# Designing a helical minibinder against an AsnC family transcriptional regulator

The site on this target, an AsnC family transcriptional regulator from Natrialbaceae, poses a problem of mixed chemistry. Its strands and an adjoining loop expose hydrophobic side chains right beside polar backbone groups, with charged residues around the rim. A binder has to cover the greasy surface while compensating any polar group that it cuts off from water.

The target sequence is: MSNTSTQVRKLDALDLEILAVLTNNPLWKQKLYETLGKKSIQTIGRRVNDLQDGDLLASCILSPNSLNRDLVIGYKTTDRGRTALEQHHICQAAGCGKIVVDGEDHVHEFTTAADYFDTDTTD

The starting design, a minibinder of 90 residues, is: PLKETIKVFKEMAKDFSEEEKKRGIELIYDLDKVLSKEDMEILLEVAKLVKEKMNPKQRKNVMYLLIDAYDDGGVKDIRNIIKQLKEMLQ

Folding the sequences together gives this model.
């Protein structure tokens, strides 16, 4: 079965972190891998592709003017991907990592994935 | 738009190696098999813009960028990328 029918509700912590990072600034796969500092480049690449299939990420061209380099393929979080970040909530208890989606009874005991990962990307 | 795209590619790739020319032509044929006629017209427009506005090094970069986009992301990725290239180069 292809990933063309992937639903927002199947996102794990790595997916959400990728969406959060790419909301702030489009990046190419190698730079995303370096920014996350976890998993392999191959794992990150597969997750990016899966998120694209679900329309949570879109590819874009990064201009070499800012990098003084040739054109490269980058990725950015779509409006649907930003919605997913707002709909997913992560338990803040150490070691828990439970993820819940809007409409579940436990949403008030959690923080949104957008807010959770924002503390990881703020100055 | 296939014949015209091949013609434009050959003109812009005159300084490419024989292997590079072969890869570019193979890409165009592969894309013709999977892209709509409408998307192939966009590819033709991109090829013309690349020929008009880019030097040989930049032309090679675009070719490999499209190869990578197609190999990694398939039809959806390549369609999105050719539209963005057109916007950037107009």
């Amino acid at each position: 079965m292809s990933n063309t029918s992937t639903q927002v509700r199947k996102l794990d912590a790595l997916d959400l972190e990728i969406l959060a990072v790419l909301t702030n600034n489009p990046l190419w796969k190698q730079k995303l891998y370096e920014t996350l500092g976890k998993k392999s480049i191959q794992t990150i690449g597969r997750r990016v592709n899966d998120l694209q299939d679900g329309d949570l990420l879109a590819s874009c061209i990064l201009s070499p003017n800012s990098l003084n380099r040739d054109l490269v393929i980058g990725y950015k979080t779509t409006d649907r991907g930003r919605t997913a970040l707002e709909q997913h909530h992560i338990c803040q208890a150490a070691g828990c990592g439970k993820i819940v989606v809007d409409g579940e009874d436990h949403v008030h005991e959690f923080t949104t994935a957008a807010d959770y990962f924002d503390t990881d990307t703020t100055d | 738009p296939l014949k015209e795209t091949i013609k434009v590619f050959k003109e812009m790739a005159k300084d490419f190696s024989e292997e590079e020319k072969k890869r570019g032509i193979e890409l165009i044929y592969d894309l013709d098999k999977v892209l709509s006629k409408e998307d192939m017209e966009i590819l033709l427009e991109v090829a013309k813009l690349v020929k008009e506005k880019m030097n040989p090094k930049q032309r090679k970069n675009v070719m490999y960028l499209l190869i990578d986009a197609y190999d990694d992301g398939g039809v959806k990725d390549i369609r999105n990328i050719i539209k963005q290239l057109k916007e950037m180069l107009q």

Every structure and effect described here comes from a computational model of the interface, not from measurement.

The starting binder meets the target with two helices. On helix 4, Asn61 lies against target Asp70 and Leu71, and Leu65 covers target Leu71, Val72 and Ile73. On helix 5, Lys76, Asp77 and Asn80 make polar contacts in the region of target Gln52, Asp55 and Ser59, while the binder's Ile81, Gln84, Leu85 and Met88 gather around target Ile61. Each mutant is made from, and compared with, the best design so far, called the parent.

## 1. N61R

The predicted effect of N61R is negative. In the parent, Asn61 on binder helix 4 rests against the target loop at Asp70 and Leu71 and forms a hydrogen bond to the Leu71 backbone. With arginine, the model cannot place the binder reliably, so there are no new contacts to read. A positive charge might seem suited to the neighbouring aspartate, but the long side chain probably cannot reproduce the close backbone bond of a short amide.

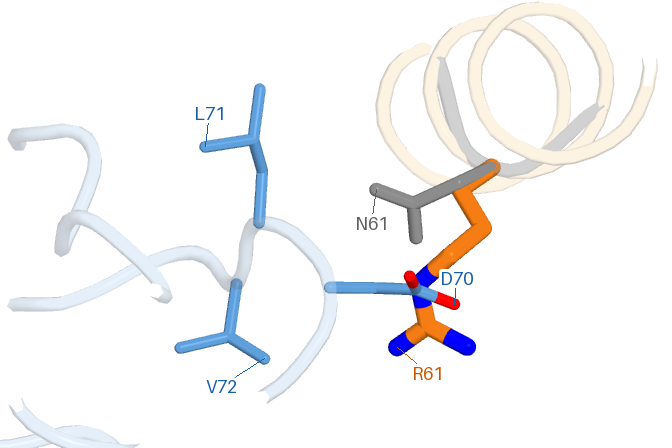
N61R laid onto the parent's pose, with the old side chain in gray, the new one in orange, and target Asp70, Leu71 and Val72 in blue. Only one of the repeated predictions is pictured each time, with dashes for its possible hydrogen bonds; the text goes by what most predictions agree on, which may be fewer bonds.

## 2. Q84F

Q84F is predicted to be damaging. Gln84 on binder helix 5 does two jobs, hydrogen bonding to the backbone of target Ser59 and Ile61 while lying against Cys60 and Ile61 of the same strand. The mutant has no dependable docking arrangement. Phenylalanine offers hydrophobic surface but no hydrogen bonding group, so it may leave the strand's backbone without a partner.

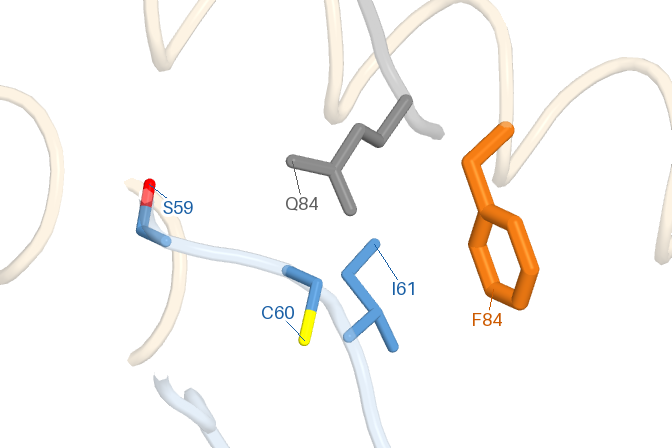
Q84F beside target Ser59, Cys60 and Ile61.

## 3. K76R/D77S

Together, K76R and D77S are predicted to be advantageous. Both lie on binder helix 5, facing the polar part of the site. Arg76 keeps the salt bridge that lysine makes with target Asp55. Ser77 keeps the hydrogen bond to target Ser59, though it lacks the one that aspartate makes to target Gln52.

The contacts alone do not explain the gain. Arginine may offer more ways to pair with oxygen atoms, and removing a negative charge near the target's acidic residues may help, but neither substitution is tested alone. Both are carried forward in the new parent.

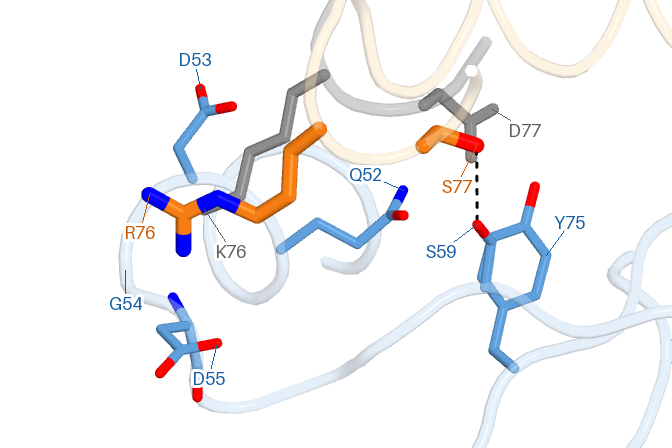
K76R/D77S with the surrounding target residues, including Gln52, Asp55 and Ser59.

## 4. L85F

For L85F, the predicted effect is strongly negative. Leu85 on binder helix 5 sits against target Ile61, and with phenylalanine in its place the prediction no longer settles on a complex. Both side chains are hydrophobic, which points to shape as the difficulty. The binder's Ile81, Gln84 and Met88 share the same isoleucine in the starting design, and a rigid ring may not fit among them.

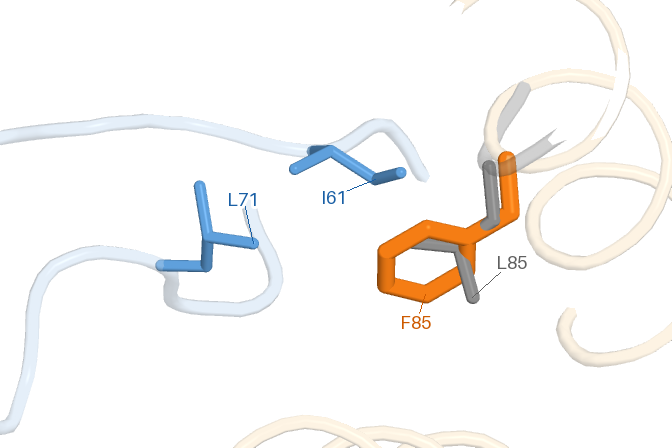
L85F near target Ile61 and Leu71.

## 5. N61F

N61F is predicted to be severely damaging. The parent's Asn61 touches target Leu71 and bonds to its backbone, whereas the mutant yields no trustworthy interface. An aromatic ring could in principle lie against a leucine, but it cannot supply the hydrogen bond. As with arginine, the likely trouble is the loss of a well-placed amide, possibly compounded by bulk.

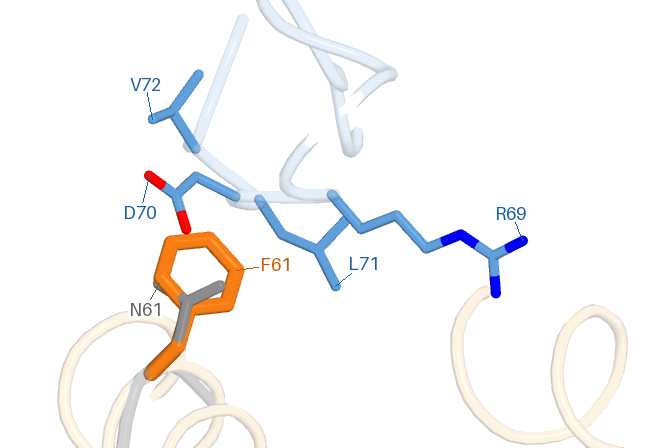
N61F superimposed on the parent's pose, next to target Arg69, Asp70, Leu71 and Val72.

## 6. N80P

The substitution N80P has a negative predicted effect. In this parent, Asn80 on binder helix 5 only grazes target Ala58 and Ser59, and proline retains just the faint contact with Ser59.

Larger changes appear elsewhere. Binder Asn61 loses its hydrogen bond to the target Leu71 backbone, binder Gln84 leaves target Cys60, and binder Met88 leaves target Ile61. New contacts from binder Met54 to target Leu67 and from binder Ser77 to target Gln52 do not make up the difference. Proline lacks the backbone NH that a helix uses, so a distortion of helix 5 could account for these scattered shifts.

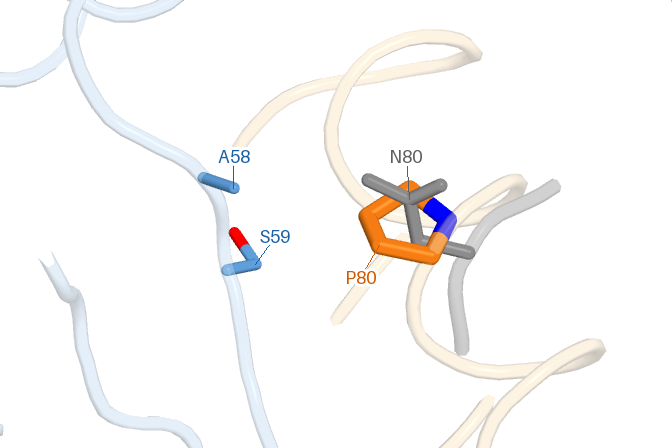
N80P opposite target Ala58 and Ser59.

## 7. N80L

N80L is predicted to be advantageous. Binder Leu80 makes only glancing contact with target Ala58 and Ser59, just as asparagine does, so the contacts offer no clear reason. Leucine favors a helical backbone more than asparagine does, and much more than proline, an order that matches the outcomes at this position. It may therefore steady helix 5 while presenting a nonpolar surface toward the target alanine. Leu80 joins Arg76 and Ser77 in the parent.

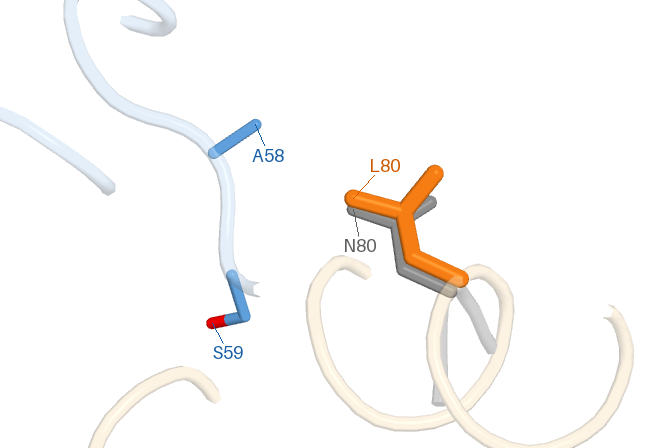
N80L opposite target Ala58 and Ser59.

## 8. N61A

The predicted effect of N61A is strongly negative. Alanine removes the amide through which binder Asn61 bonds to the backbone of target Leu71, along with some of the surface that touches that residue, and the binder's position becomes uncertain. Excess bulk cannot be blamed for so small a side chain. The missing amide is the simplest explanation that covers arginine, phenylalanine and alanine alike.

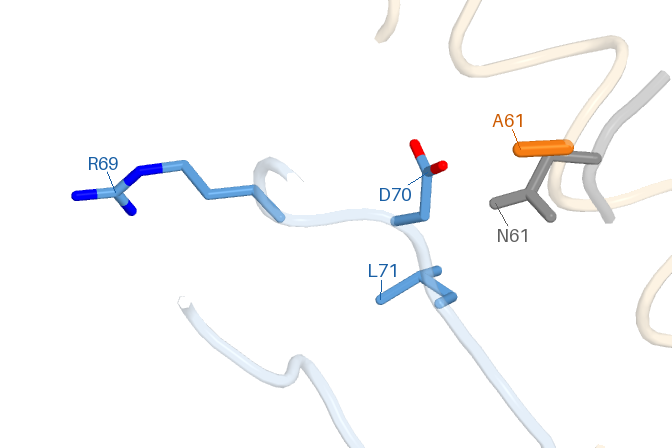
N61A alongside target Arg69, Asp70 and Leu71.

## 9. D68E

With D68E, the predicted effect is positive. Asp68 on binder helix 4 scarcely reaches target Ile73, while glutamate settles against it. The extra methylene probably supplies the reach for this contact while keeping the charge.

One turn along the helix, binder Asp72 gains a contact with target Asn49 and gives up a hydrogen bond to target Tyr75, so a local rearrangement may also contribute. The parent now carries K76R/D77S/N80L/D68E.

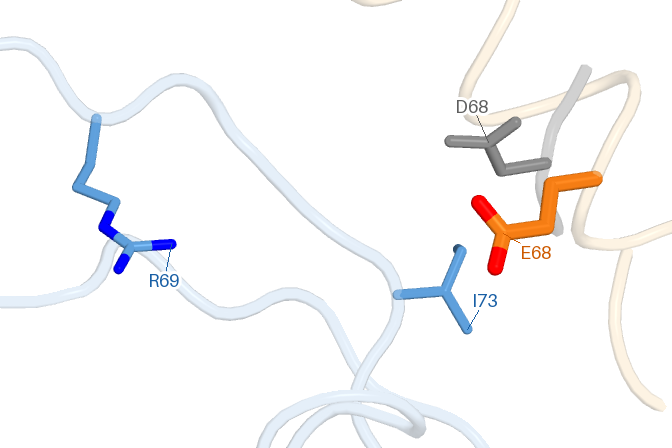
D68E with target Arg69 and Ile73.

## 10. Q84Y/L85M

The pair Q84Y/L85M is predicted to be highly damaging. In the parent, Gln84 lies along target Cys60 and Ile61 and bonds to the Ile61 backbone, and binder Leu85 touches the same isoleucine. No reliable complex emerges for the mutant. Tyrosine can form hydrogen bonds, but its hydroxyl sits at the far end of a rigid ring and is unlikely to stand in for the amide. That reading agrees with Q84F, although the share due to methionine cannot be separated out.

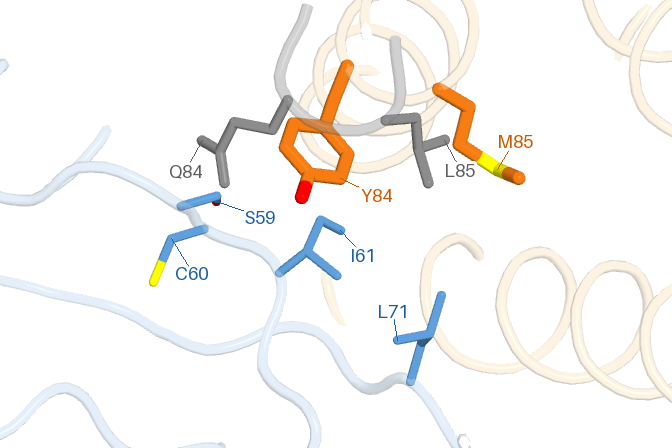
Q84Y/L85M facing target Ser59, Cys60, Ile61 and Leu71.

## 11. Q84K

Q84K has a strongly negative predicted effect. The parent's Gln84 contacts target Cys60 and Ile61, including the Ile61 backbone, and with lysine the model finds no convincing way to seat the binder. Lysine is flexible and unbranched, so the intolerance here extends beyond aromatic rings. Its ammonium group can donate hydrogen bonds but cannot accept them, and its charge is costly to bury. A neutral amide seems the better match for this strand.

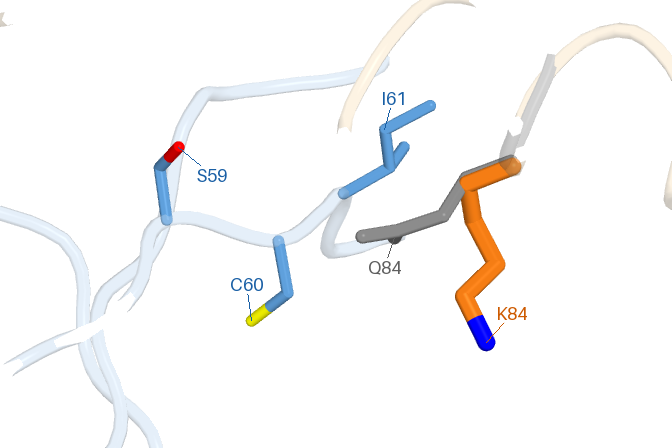
Q84K overlaid on the parent's pose, with target Ser59, Cys60 and Ile61.

## 12. R76L/I81M

R76L/I81M is predicted to be severely damaging. In the current parent, Arg76 forms hydrogen bonds to the backbone of target Gln52 and Asp53, at the end of a helix. Leucine has no side-chain donor and makes no lasting contact with the target.

Binder Ile81 spans target Ser59, Cys60, Ile61 and Ile73, and methionine keeps the contacts along the first strand but loses Ile73. The binder's Leu65 and Ala69 also come away from target Ile73. The mutant thus loses both a polar attachment at the rim and hydrophobic cover at the centre, and either substitution, or both, could be responsible.

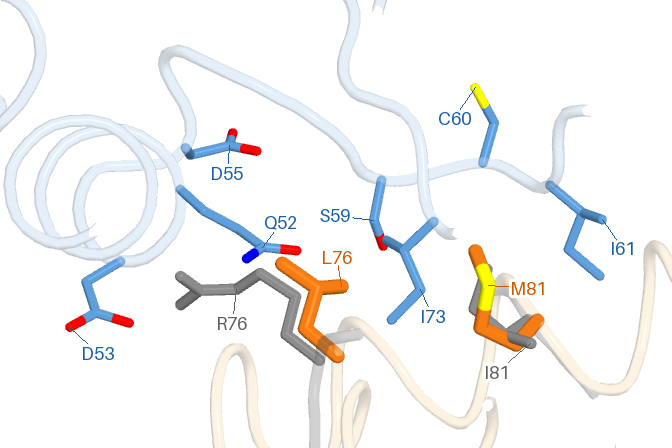
R76L/I81M among target residues including Gln52, Asp53, Ile61 and Ile73.

## 13. L65V/E68M

For L65V/E68M, the predicted effect is very negative. Leu65 on binder helix 4 reaches across target Ile61, Leu71, Val72 and Ile73, while the shorter valine holds only Leu71 and Ile73. Binder Met68 has no stable contact to replace that of glutamate with target Ile73, and binder Gln84 no longer rests against target Ile61.

Valine plausibly leaves the hydrophobic centre underfilled, and it is also less comfortable in a helix. Because glutamate is removed at the same time, the loss cannot be assigned to valine alone.

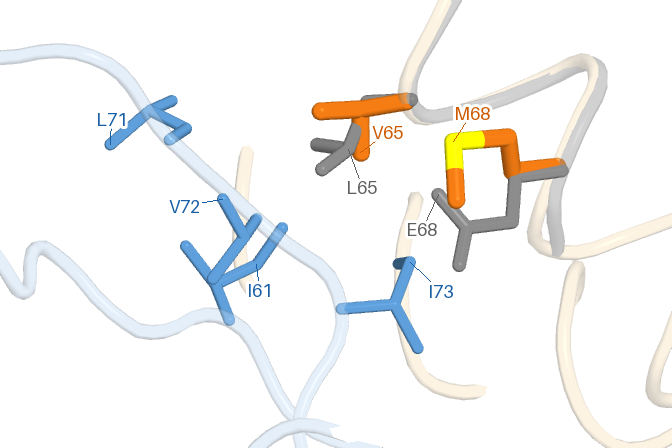
L65V/E68M over target Ile61, Leu71, Val72 and Ile73.

## 14. L65I/L85P

The combination L65I/L85P is predicted to be highly damaging. Both binder leucines touch target Ile61 in the parent, with Leu65 also covering target Leu71 through Ile73. The mutant's placement is too uncertain for its contacts to be read. Proline may disrupt helix 5, and isoleucine, which branches closer to the backbone, may fit the central patch less well than leucine. Neither is tested separately, so this says little about isoleucine on its own.

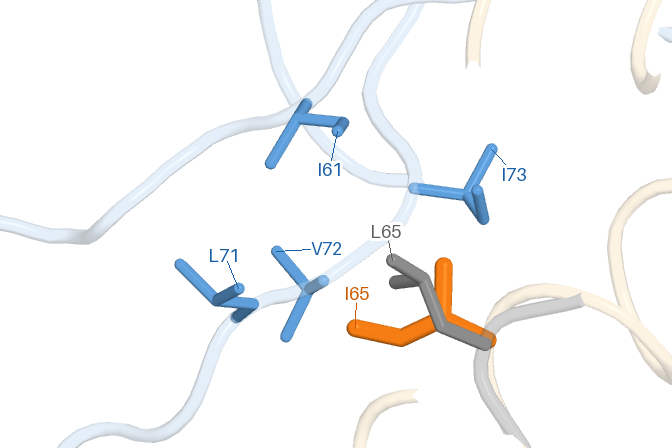
L65I laid onto the parent's pose, with target Ile61, Leu71, Val72 and Ile73.

## 15. A69P

The predicted effect of A69P is sharply negative. Ala69 on binder helix 4 sets its methyl group against target Ile73, and the proline mutant has no well-defined binding mode. Proline could bend the helix that also carries the binder's Asn61, Leu65 and Glu68, or its ring could crowd a close approach to the target.

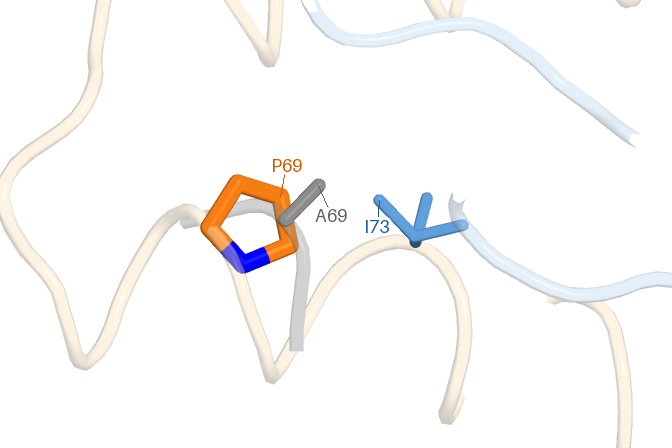
A69P superimposed on the parent's pose, beside target Ile73.

## 16. N61T

N61T is predicted to be very damaging. Once binder Asn61, with its contact and backbone hydrogen bond to target Leu71, is replaced, the model again fails to locate the binder with any certainty. Threonine is polar and similar in size, but its hydroxyl lies closer to the main chain and its branching differs. With large, small, charged and polar replacements all faring worse, the position appears to depend on the particular reach and geometry of asparagine.

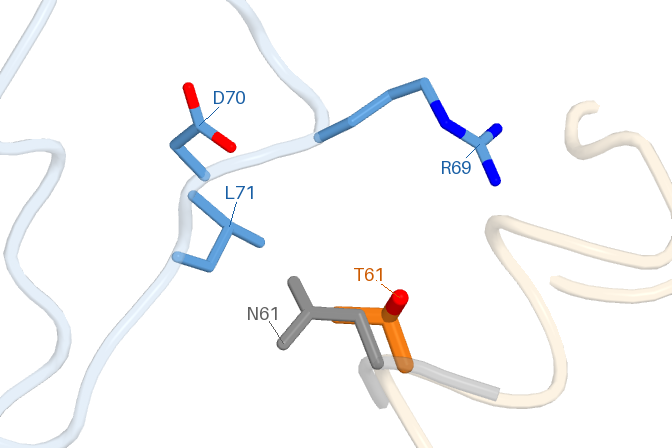
N61T next to target Arg69, Asp70 and Leu71.

## 17. L80Q

L80Q has a negative predicted effect. In the current parent, binder Leu80 makes full contact with target Ala58. Glutamine keeps that contact and adds a hydrogen bond to the backbone of target Ser59, while binder Asp72 loses touch with target Asn49.

An added hydrogen bond need not be a net gain, because the groups involved must first give up water. That cost, the change at binder Asp72, or both may explain the result. Leucine is now favored over both amides tried here, which suggests that its nonpolar character matters as well as its preference for helices.

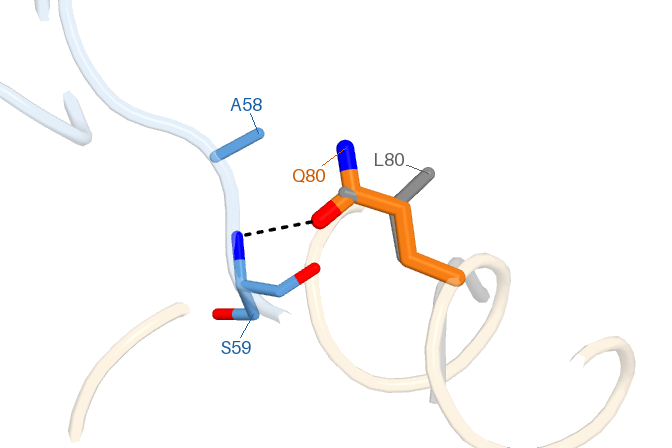
L80Q opposite target Ala58 and Ser59.

## 18. A69L

A69L is predicted to be severely damaging. The parent's Ala69 fits against target Ile73, whereas leucine leaves the model without a credible complex. Leucine suits helices, so backbone disruption is an unlikely cause here. Taken with A69P, the result suggests that the space at this position admits little more than a methyl group.

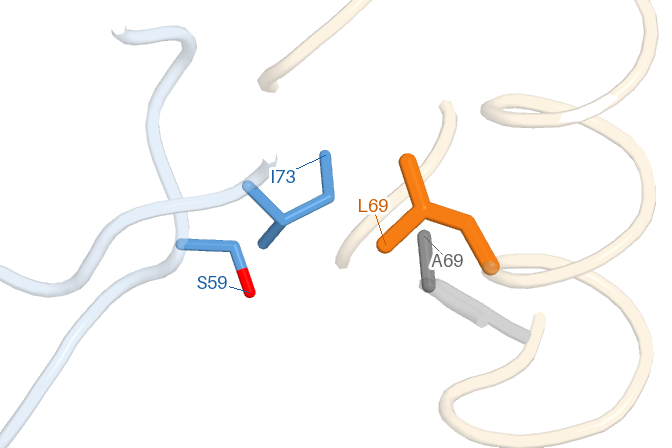
A69L near target Ser59 and Ile73.

## 19. E68L

With E68L, the predicted effect is negative. Binder Leu68 lies against target Ile73 just as glutamate does, so the contacts do not account for the drop. Glutamate is favored over both the shorter aspartate and the uncharged leucine. One possible reason is that this position needs enough carbon chain to reach the isoleucine together with a charged tip that is at ease in water. The parent keeps Glu68.

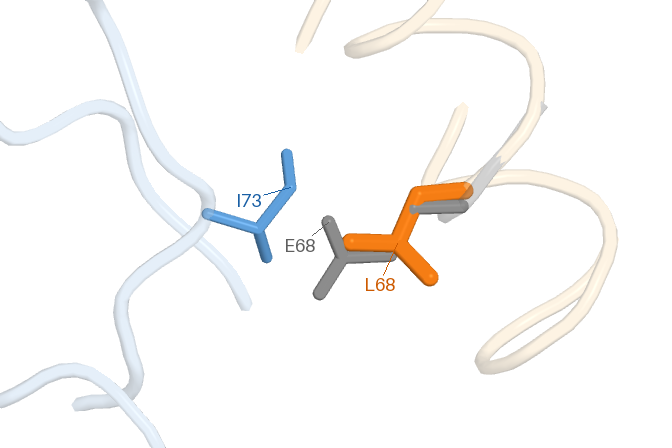
E68L beside target Ile73.

## The resulting design

The best design is mutant 9, which carries D68E/K76R/D77S/N80L. Relative to the start, the combined predicted effect is strongly positive, and the interface is modelled with confidence.

Its sequence is: PLKETIKVFKEMAKDFSEEEKKRGIELIYDLDKVLSKEDMEILLEVAKLVKEKMNPKQRKNVMYLLIEAYDDGGVRSIRLIIKQLKEMLQ

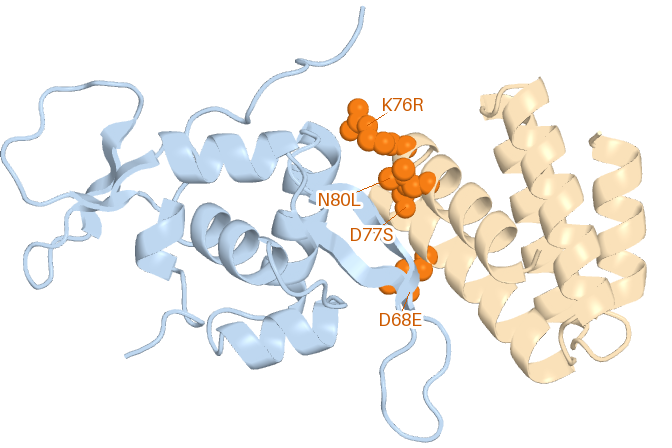
The whole final complex, with the target in pale blue, the binder in pale orange, and the side chains that differ from the start as orange spheres.

## What this target wants from a binder

The predictions favor a closely fitted hydrophobic centre flanked by neutral amides that bond to the target's backbone. Binder Asn61 serves target Leu71, and binder Gln84 serves target Ile61. Every replacement tried at either position is predicted to be damaging.

Between them, the favored cover for target Ile61, Leu71 and Ile73 is nonaromatic: the binder's Leu65, Ile81, Leu85 and Met88, with a small Ala69 at the close approach. Single substitutions support Ala69 and Leu85. The case for Leu65 and Ile81 rests on their contacts and on double mutants, and that for Met88 on contacts alone.

The predicted gains come from around this centre. The model prefers glutamate at binder position 68, reaching target Ile73, and leucine at position 80, beside target Ala58. It also favors the binder pair Arg76 and Ser77, which in the final design bond to the backbone of target Gln52 and Asp53 and to target Ser59, respectively. Binder Asp72, never varied, adds a salt bridge to target Lys29 and a contact with target Asn49.

The predictions argue against proline in either contact helix, aromatic rings at binder positions 61, 84 and 85, positive charges in place of the two amides, and extra bulk at position 69.